Q: The target is a Trm112p-like protein from Viridiplantae: MRLLTHNMLACNIKGVTKGFPLGIEHTRLETKESELNADFLRHIFPKLDWKAFHEAAQSVGVNNIPDQVEPVMLDDDEFLRKFHHALLEVHLEEGALICPETGRRFPVTKGVPNMLLNEDEV

The starting nanobody, numbered sequentially along its chain, is: EVQLVESGGGLVQPGGSLRLSCVGSGRTIILYDMGWYRQAPGQEPEFLARIELEGTTEYADSVKGRFTISRDLAKSTVYLQMDYLKPEDTAVYYCNADTVELGSDAWGQGTQVTVSS

Predicted complex (target, then binder):
Amino acid sequence: MRLLTHNMLACNIKGVTKGFPLGIEHTRLETKESELNADFLRHIFPKLDWKAFHEAAQSVGVNNIPDQVEPVMLDDDEFLRKFHHALLEVHLEEGALICPETGRRFPVTKGVPNMLLNEDEV
Amino acid sequence: EVQLVESGGGLVQPGGSLRLSCVGSGRTIILYDMGWYRQAPGQEPEFLARIELEGTTEYADSVKGRFTISRDLAKSTVYLQMDYLKPEDTAVYYCNADTVELGSDAWGQGTQVTVSS
Repeated sequence: MRLLTHNMLACNIKGVTKGFPLGIEHTRLETKESELNADFLRHIFPKLDWKAFHEAAQSVGVNNIPDQVEPVMLDDDEFLRKFHHALLEVHLEEGALICPETGRRFPVTKGVPNMLLNEDEV
Repeated sequence: EVQLVESGGGLVQPGGSLRLSCVGSGRTIILYDMGWYRQAPGQEPEFLARIELEGTTEYADSVKGRFTISRDLAKSTVYLQMDYLKPEDTAVYYCNADTVELGSDAWGQGTQVTVSS
């Protein structure tokens, strides 16, 4: 699971109002290289919750992401490389996503989070 | 959840061209690996082309050099440009949005392409 996917996920348990961002517990991380696409990164940037992304990056050991981004930084190749690496190249393979309100655990197995809710949670 | 609507199918002569469109709604397609498949009656679905979320493209050998996948992220649209069409290309064409990391797919309802004189 990449951090782009993490930025799209929330706890949808009935009555939860602060189910985003999910906490990350990791037992296995992998780096998988991919081609940098600057136009994609510039397009996705305004669609991300940057605070959530920055916190998620830190929780997986990526500490070189700034907590705020000025528009001019999207033209900086070094920033784009750091952004690309954190967003798309770091993979959570084993671990869990944690609801910040309830502590409900959503296991991640082979890079796939299980976000299914129990009957009493819907 | 993304909802997909294909368009641009129709009747075309052998050697002709068509451009299929797939519009995503409900969620932007930028978050997905996007693909095109086709199915002729009584056949298994055939993979044609994929554009990965970061922009890398892949083609089936059967269409390489004739078909081109592209996207317009601002319009939430994926295209399949089909050139040098043959009668064997007659099928229903489906757009797919793959949330690879969530193990689920979204599919359009399909658009008919008929290649005949």

A: All structures and binding effects described here are computed predictions rather than measurements.

Q: What happens with L31G in CDR1 and L102H in CDR3?

A: The starting design has no reliable pose, so neither leucine has known contacts. The pair is predicted to impair binding. The pose stays uncertain, and neither replacement can be singled out.

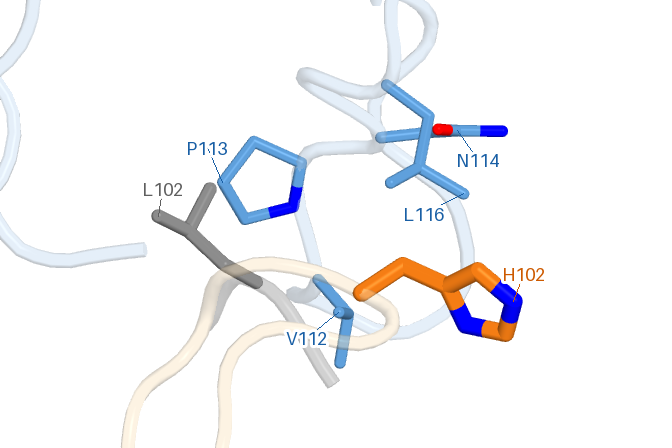
L102H near target Val112, Pro113 and Leu116, with the old binder overlaid on the new pose (old side chain gray, new orange, target blue). Dashes in these pictures mark polar contacts in a single prediction; some don't hold up in repeat predictions, and the text doesn't count them.

Q: What about L53F in CDR2 with E101T in CDR3?

A: The binder's Leu53 and Glu101 have no established partners either. Predicted binding is weaker than for the start, and there is still no dependable pose to explain why.

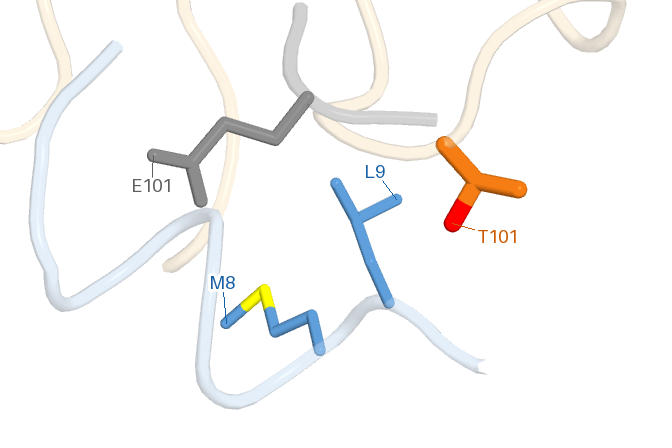
E101T near target Met8 and Leu9, with the old binder overlaid on the new pose.

Q: And G55R in CDR2?

A: The binder's Gly55 cannot be placed against the target. This design is a poorer predicted binder than the start. Arginine adds bulk and charge, but the uncertain pose leaves the cause open.

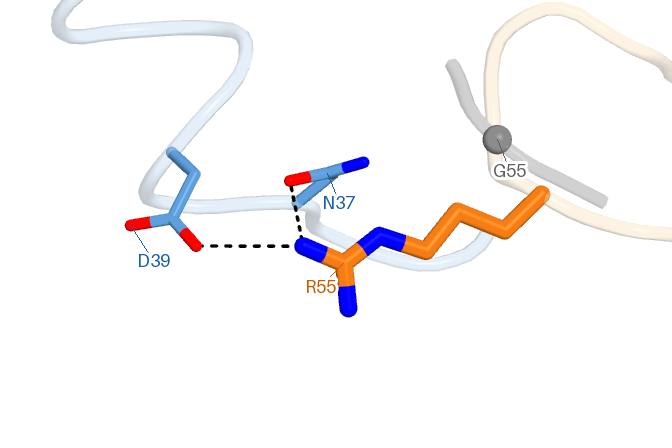
G55R near target Asn37 and Asp39.

Q: What does I29Y do in CDR1?

A: The binder's Ile29 has no assignable contacts. The replacement is predicted to improve binding greatly, and this design becomes the current lead. A defined pose emerges, yet Tyr29 makes no consistent contact with the target. It may help by shaping CDR1, though the contacts cannot show that.

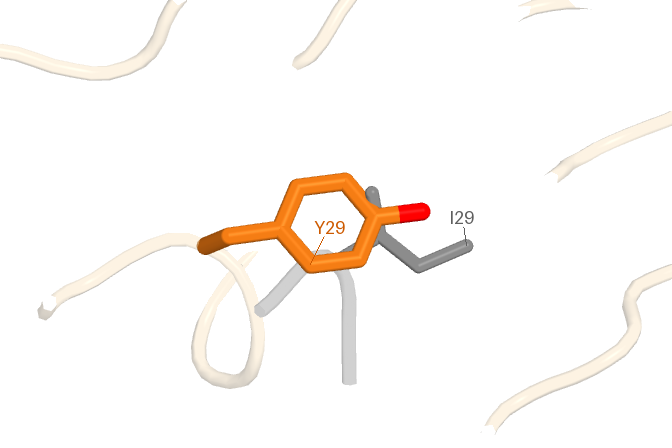
I29Y, with the old binder overlaid on the new pose and no target residue close enough to draw.

Q: With Tyr29 kept, how does L31W fare?

A: The binder's Leu31 rests against the target's helical Leu4, Thr5 and Met8. Tryptophan is predicted to be harmful. It keeps target Leu4 and Met8 and reaches Ile44 and Lys47, but leaves Thr5. Binder Thr28 and Leu102 gain packing, while Ile30 loses target Phe40. The large ring probably shifts the fit, so extra contacts need not help.

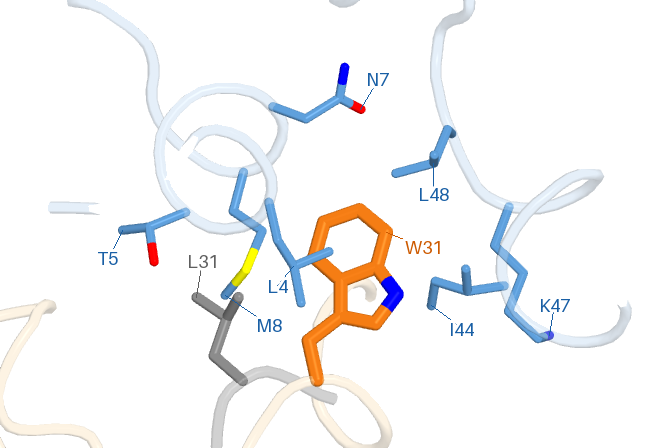
L31W among target Leu4, Thr5, Met8, Ile44 and Lys47.

Q: What about E101Y?

A: The binder's Glu101 lies against target Met1, Arg2 and Thr5. It forms a salt bridge with Arg2 and hydrogen bonds to the Arg2 backbone and to Thr5. Predicted binding is far weaker than for the current lead. No reliable pose remains, probably because a bulky, neutral ring cannot replace the carboxylate in that network.

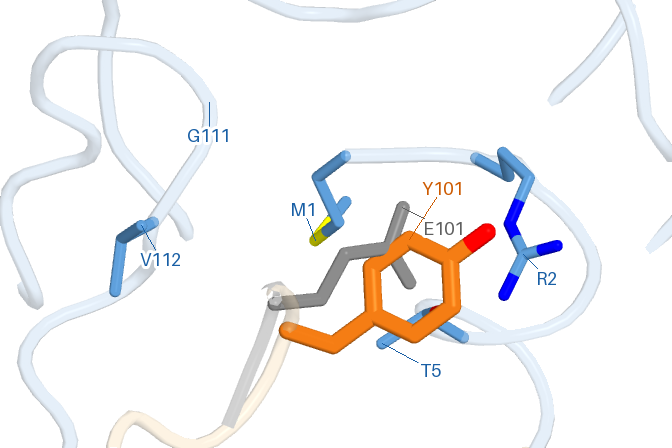
E101Y near target Met1, Arg2 and Thr5, with the variant overlaid on the earlier pose.

Q: How does L31S compare with the current lead?

A: Here the binder again gives up the leucine touching target Leu4, Thr5 and Met8. The design is expected to be a weaker binder. Ser31 only hydrogen-bonds to target Thr5. Binder Leu102 gains packing on that threonine, but Glu101 loses it, and Ile30 leaves target Phe40. A polar bond seems a poor trade for hydrophobic packing here.

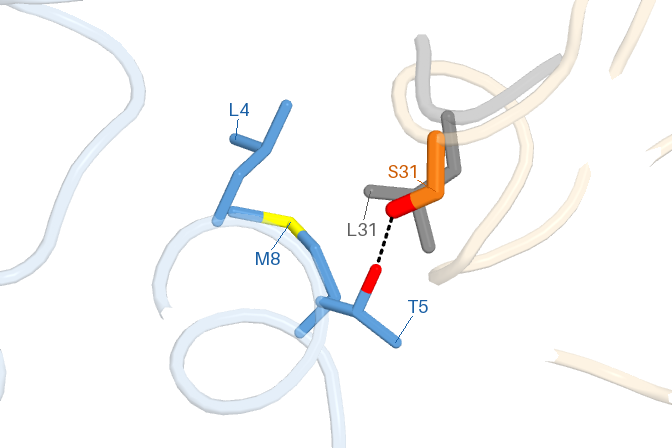
L31S beside target Leu4, Thr5 and Met8.

Q: And I30Q, next door in CDR1?

A: The binder's Ile30 sits against the target's helical Phe40 and Ile44. Glutamine is predicted to impair binding. It hydrogen-bonds to target His43 and touches Ile44 and Lys47, but not Phe40. Binder Arg27 also loses its hold on target Asn7 and Met8, and Glu101 its packing on Thr5. This greasy patch likely suits a nonpolar side chain better.

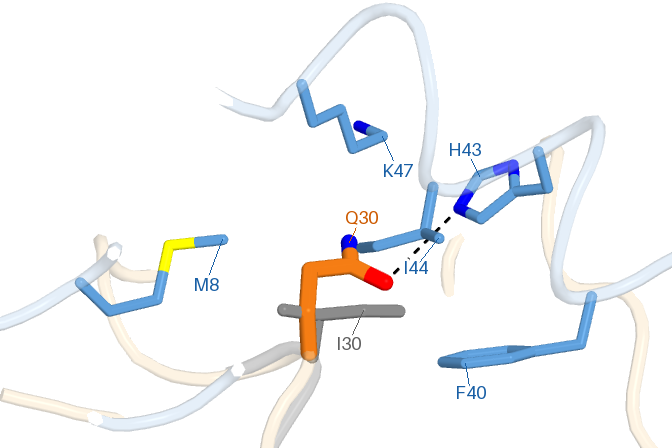
I30Q among target Phe40, His43, Ile44 and Lys47.

Q: What does T28R do in the same loop?

A: The binder's Thr28 only grazes target Met8. The replacement is predicted to be harmless but brings no clear gain, so the current lead stands. Arg28 brushes target Met8, Leu9 and Asn12, while binder Arg27 loses its hydrogen bond to the target's Asn7 backbone. Position 28 appears peripheral.

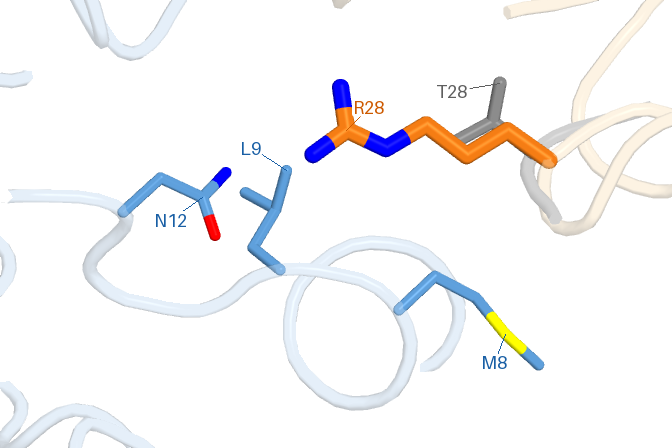
T28R near target Met8, Leu9 and Asn12.

Q: What about L102Q?

A: The binder's Leu102 lightly touches target Thr5 and Leu9. This design is a poorer predicted binder. Gln102 skims only Thr5. The binder's Leu31 backbone gains a hydrogen bond to target Arg2, while Arg27 loses its bond to Asn7. Light nonpolar contact may matter, but these small shifts explain little.

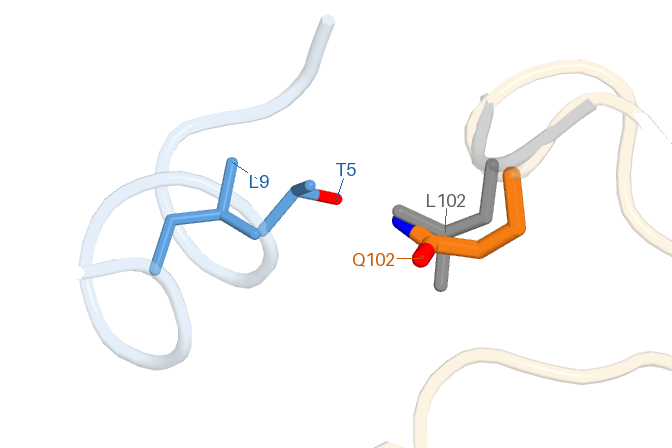
L102Q near target Thr5 and Leu9.

Q: And E101Y together with L102I?

A: Binder Glu101 holds target Met1, Arg2 and Thr5, while Leu102 brushes Thr5 and Leu9. The pair is predicted to impair binding severely. The pose becomes unreliable, as with E101Y alone, so losing the carboxylate is probably enough to explain it. The effect of Ile102 is unknown.

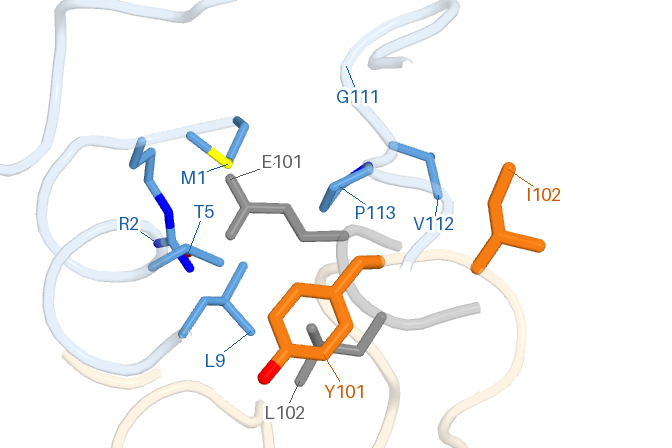
E101Y and L102I near target Met1, Arg2, Thr5 and Leu9, with the variant overlaid on the earlier pose.

Q: How does L31V fare with E54Q in CDR2?

A: Binder Leu31 contacts target Leu4, Thr5 and Met8, and the backbone of binder Glu54 hydrogen-bonds to target Asn37. Predicted binding is stronger, and both replacements enter the current lead. Val31 keeps all three partners, though binder Ile30 loses target Phe40. Gln54 keeps the Asn37 bond, adds one to the target's Glu35 backbone and packs against Leu88. Removing a negative charge near Glu35 may help, but this design cannot divide the credit.

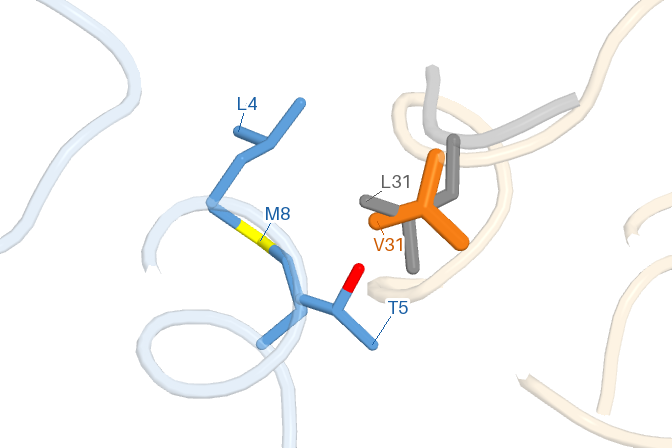
L31V beside target Leu4, Thr5 and Met8.

Q: What about T28A with Q54R?

A: Binder Thr28 grazes target Met8, while Gln54 engages target Glu35, Asn37 and Leu88. The design is expected to be a much weaker binder than the current lead. Ala28 still grazes Met8, and binder Arg27 gains a hydrogen bond to target Asn7. Arg54 bonds to target Ser34 and the Glu35 backbone but loses Asn37 and Leu88. Those losses make Arg54 the likelier cause, although neither replacement is isolated.

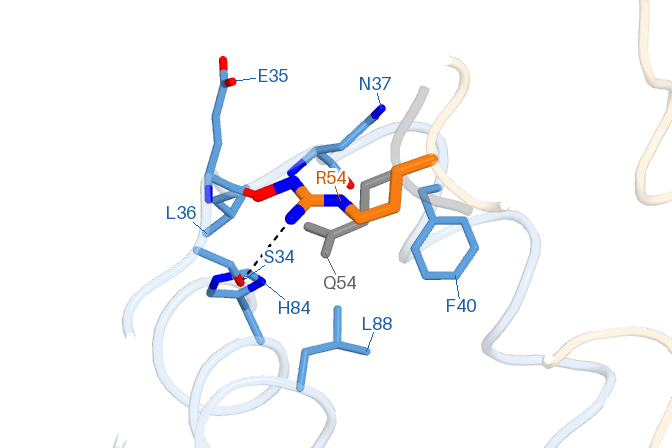
Q54R near target Ser34, Glu35, Asn37 and Leu88.

Q: What does E101D do?

A: Binder Glu101 makes the salt bridge to target Arg2, with hydrogen bonds and packing across Met1, Arg2 and Thr5. Aspartate is predicted to be helpful and joins the current lead. It keeps all those interactions, while binder Thr99 gains a hydrogen bond to target Arg2 and Gln54 gains one to His84. The shorter side chain may seat the binder more snugly with the same charge.

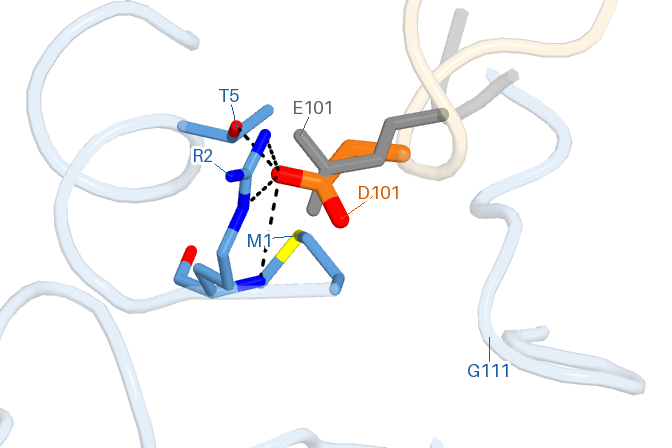
E101D beside target Met1, Arg2 and Thr5.

Q: And D101T?

A: Binder Asp101 carries that network with target Met1, Arg2 and Thr5. With threonine, predicted binding is far weaker, and the pose is no longer dependable. Threonine is about aspartate's size but uncharged, so, taken with the tyrosine result, this suggests that the negative charge is essential.

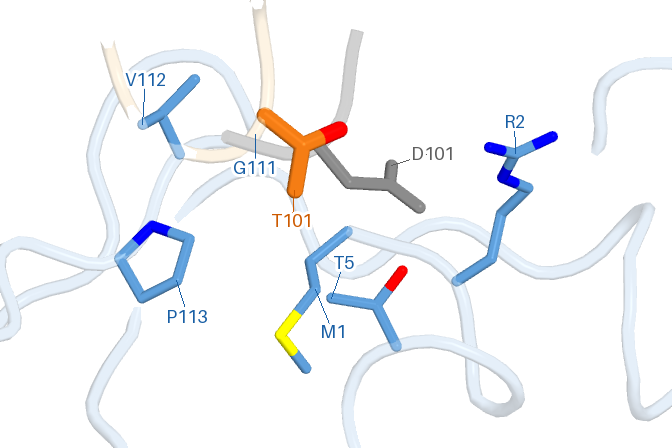
D101T near target Met1, Arg2 and Thr5, with the variant overlaid on the earlier pose.

Q: What about V31L?

A: Binder Val31 nestles against target Leu4, Thr5 and Met8. Restoring leucine is predicted to impair binding relative to the current lead. Leu31 touches the same residues, but binder Ile30 loses target Met8 and Leu102 loses Thr5. This isolates a preference for valine, whose smaller size may let its neighbors reach the helix.

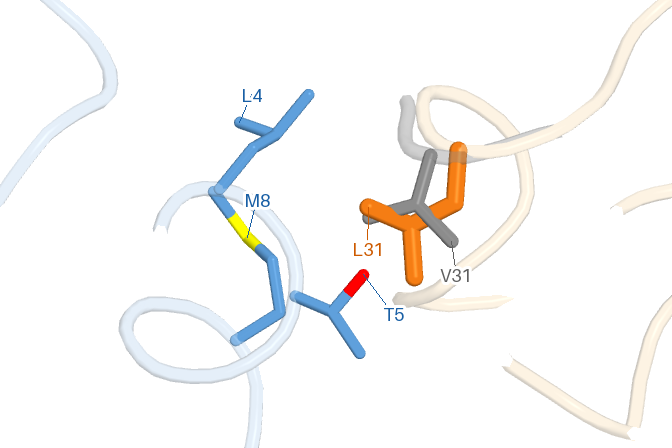
V31L beside target Leu4, Thr5 and Met8.

Q: Which design is best overall?

A: The one carrying I29Y, L31V, E54Q and E101D has a confidently modelled interface and is a far better predicted binder than the start: EVQLVESGGGLVQPGGSLRLSCVGSGRTYIVYDMGWYRQAPGQEPEFLARIELQGTTEYADSVKGRFTISRDLAKSTVYLQMDYLKPEDTAVYYCNADTVDLGSDAWGQGTQVTVSS

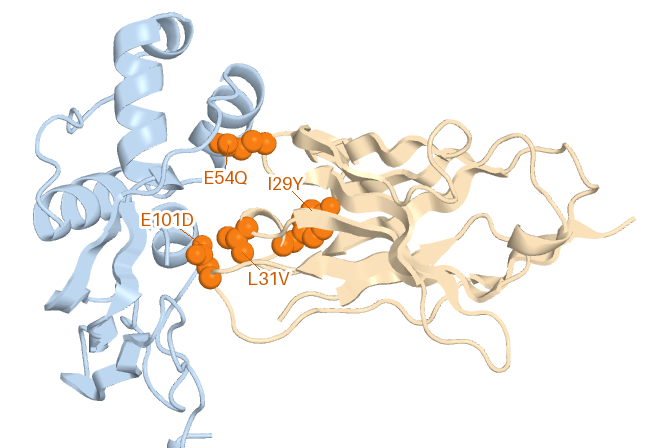
The final complex, with the target pale blue, the binder pale orange and side chains that differ from the start as orange spheres.

Q: What does this target want from a binder?

A: The predictions favor an acid at binder position 101, preferably aspartate, facing target Met1, Arg2 and Thr5, with Thr99 also bonding to Arg2. They favor compact, nonpolar Val31 against target Leu4, Thr5 and Met8, Ile30 against Met8 and Ile44, and Leu102 against Thr5. Binder Tyr29 is strongly favored despite lacking a steady contact.

Binder Gln54 appears to suit target Glu35, Asn37, His84 and Leu88, though its benefit is never isolated. Binder Arg27 bonds to the target backbone at Asn7 and Met8, Leu53 covers target Phe40, and framework Leu73 meets Phe40 and His43.

Binder position 28 tolerates arginine. The predictions disfavor tyrosine or threonine at 101, tryptophan or serine at 31, glutamine at 30 or 102, and probably arginine at 54.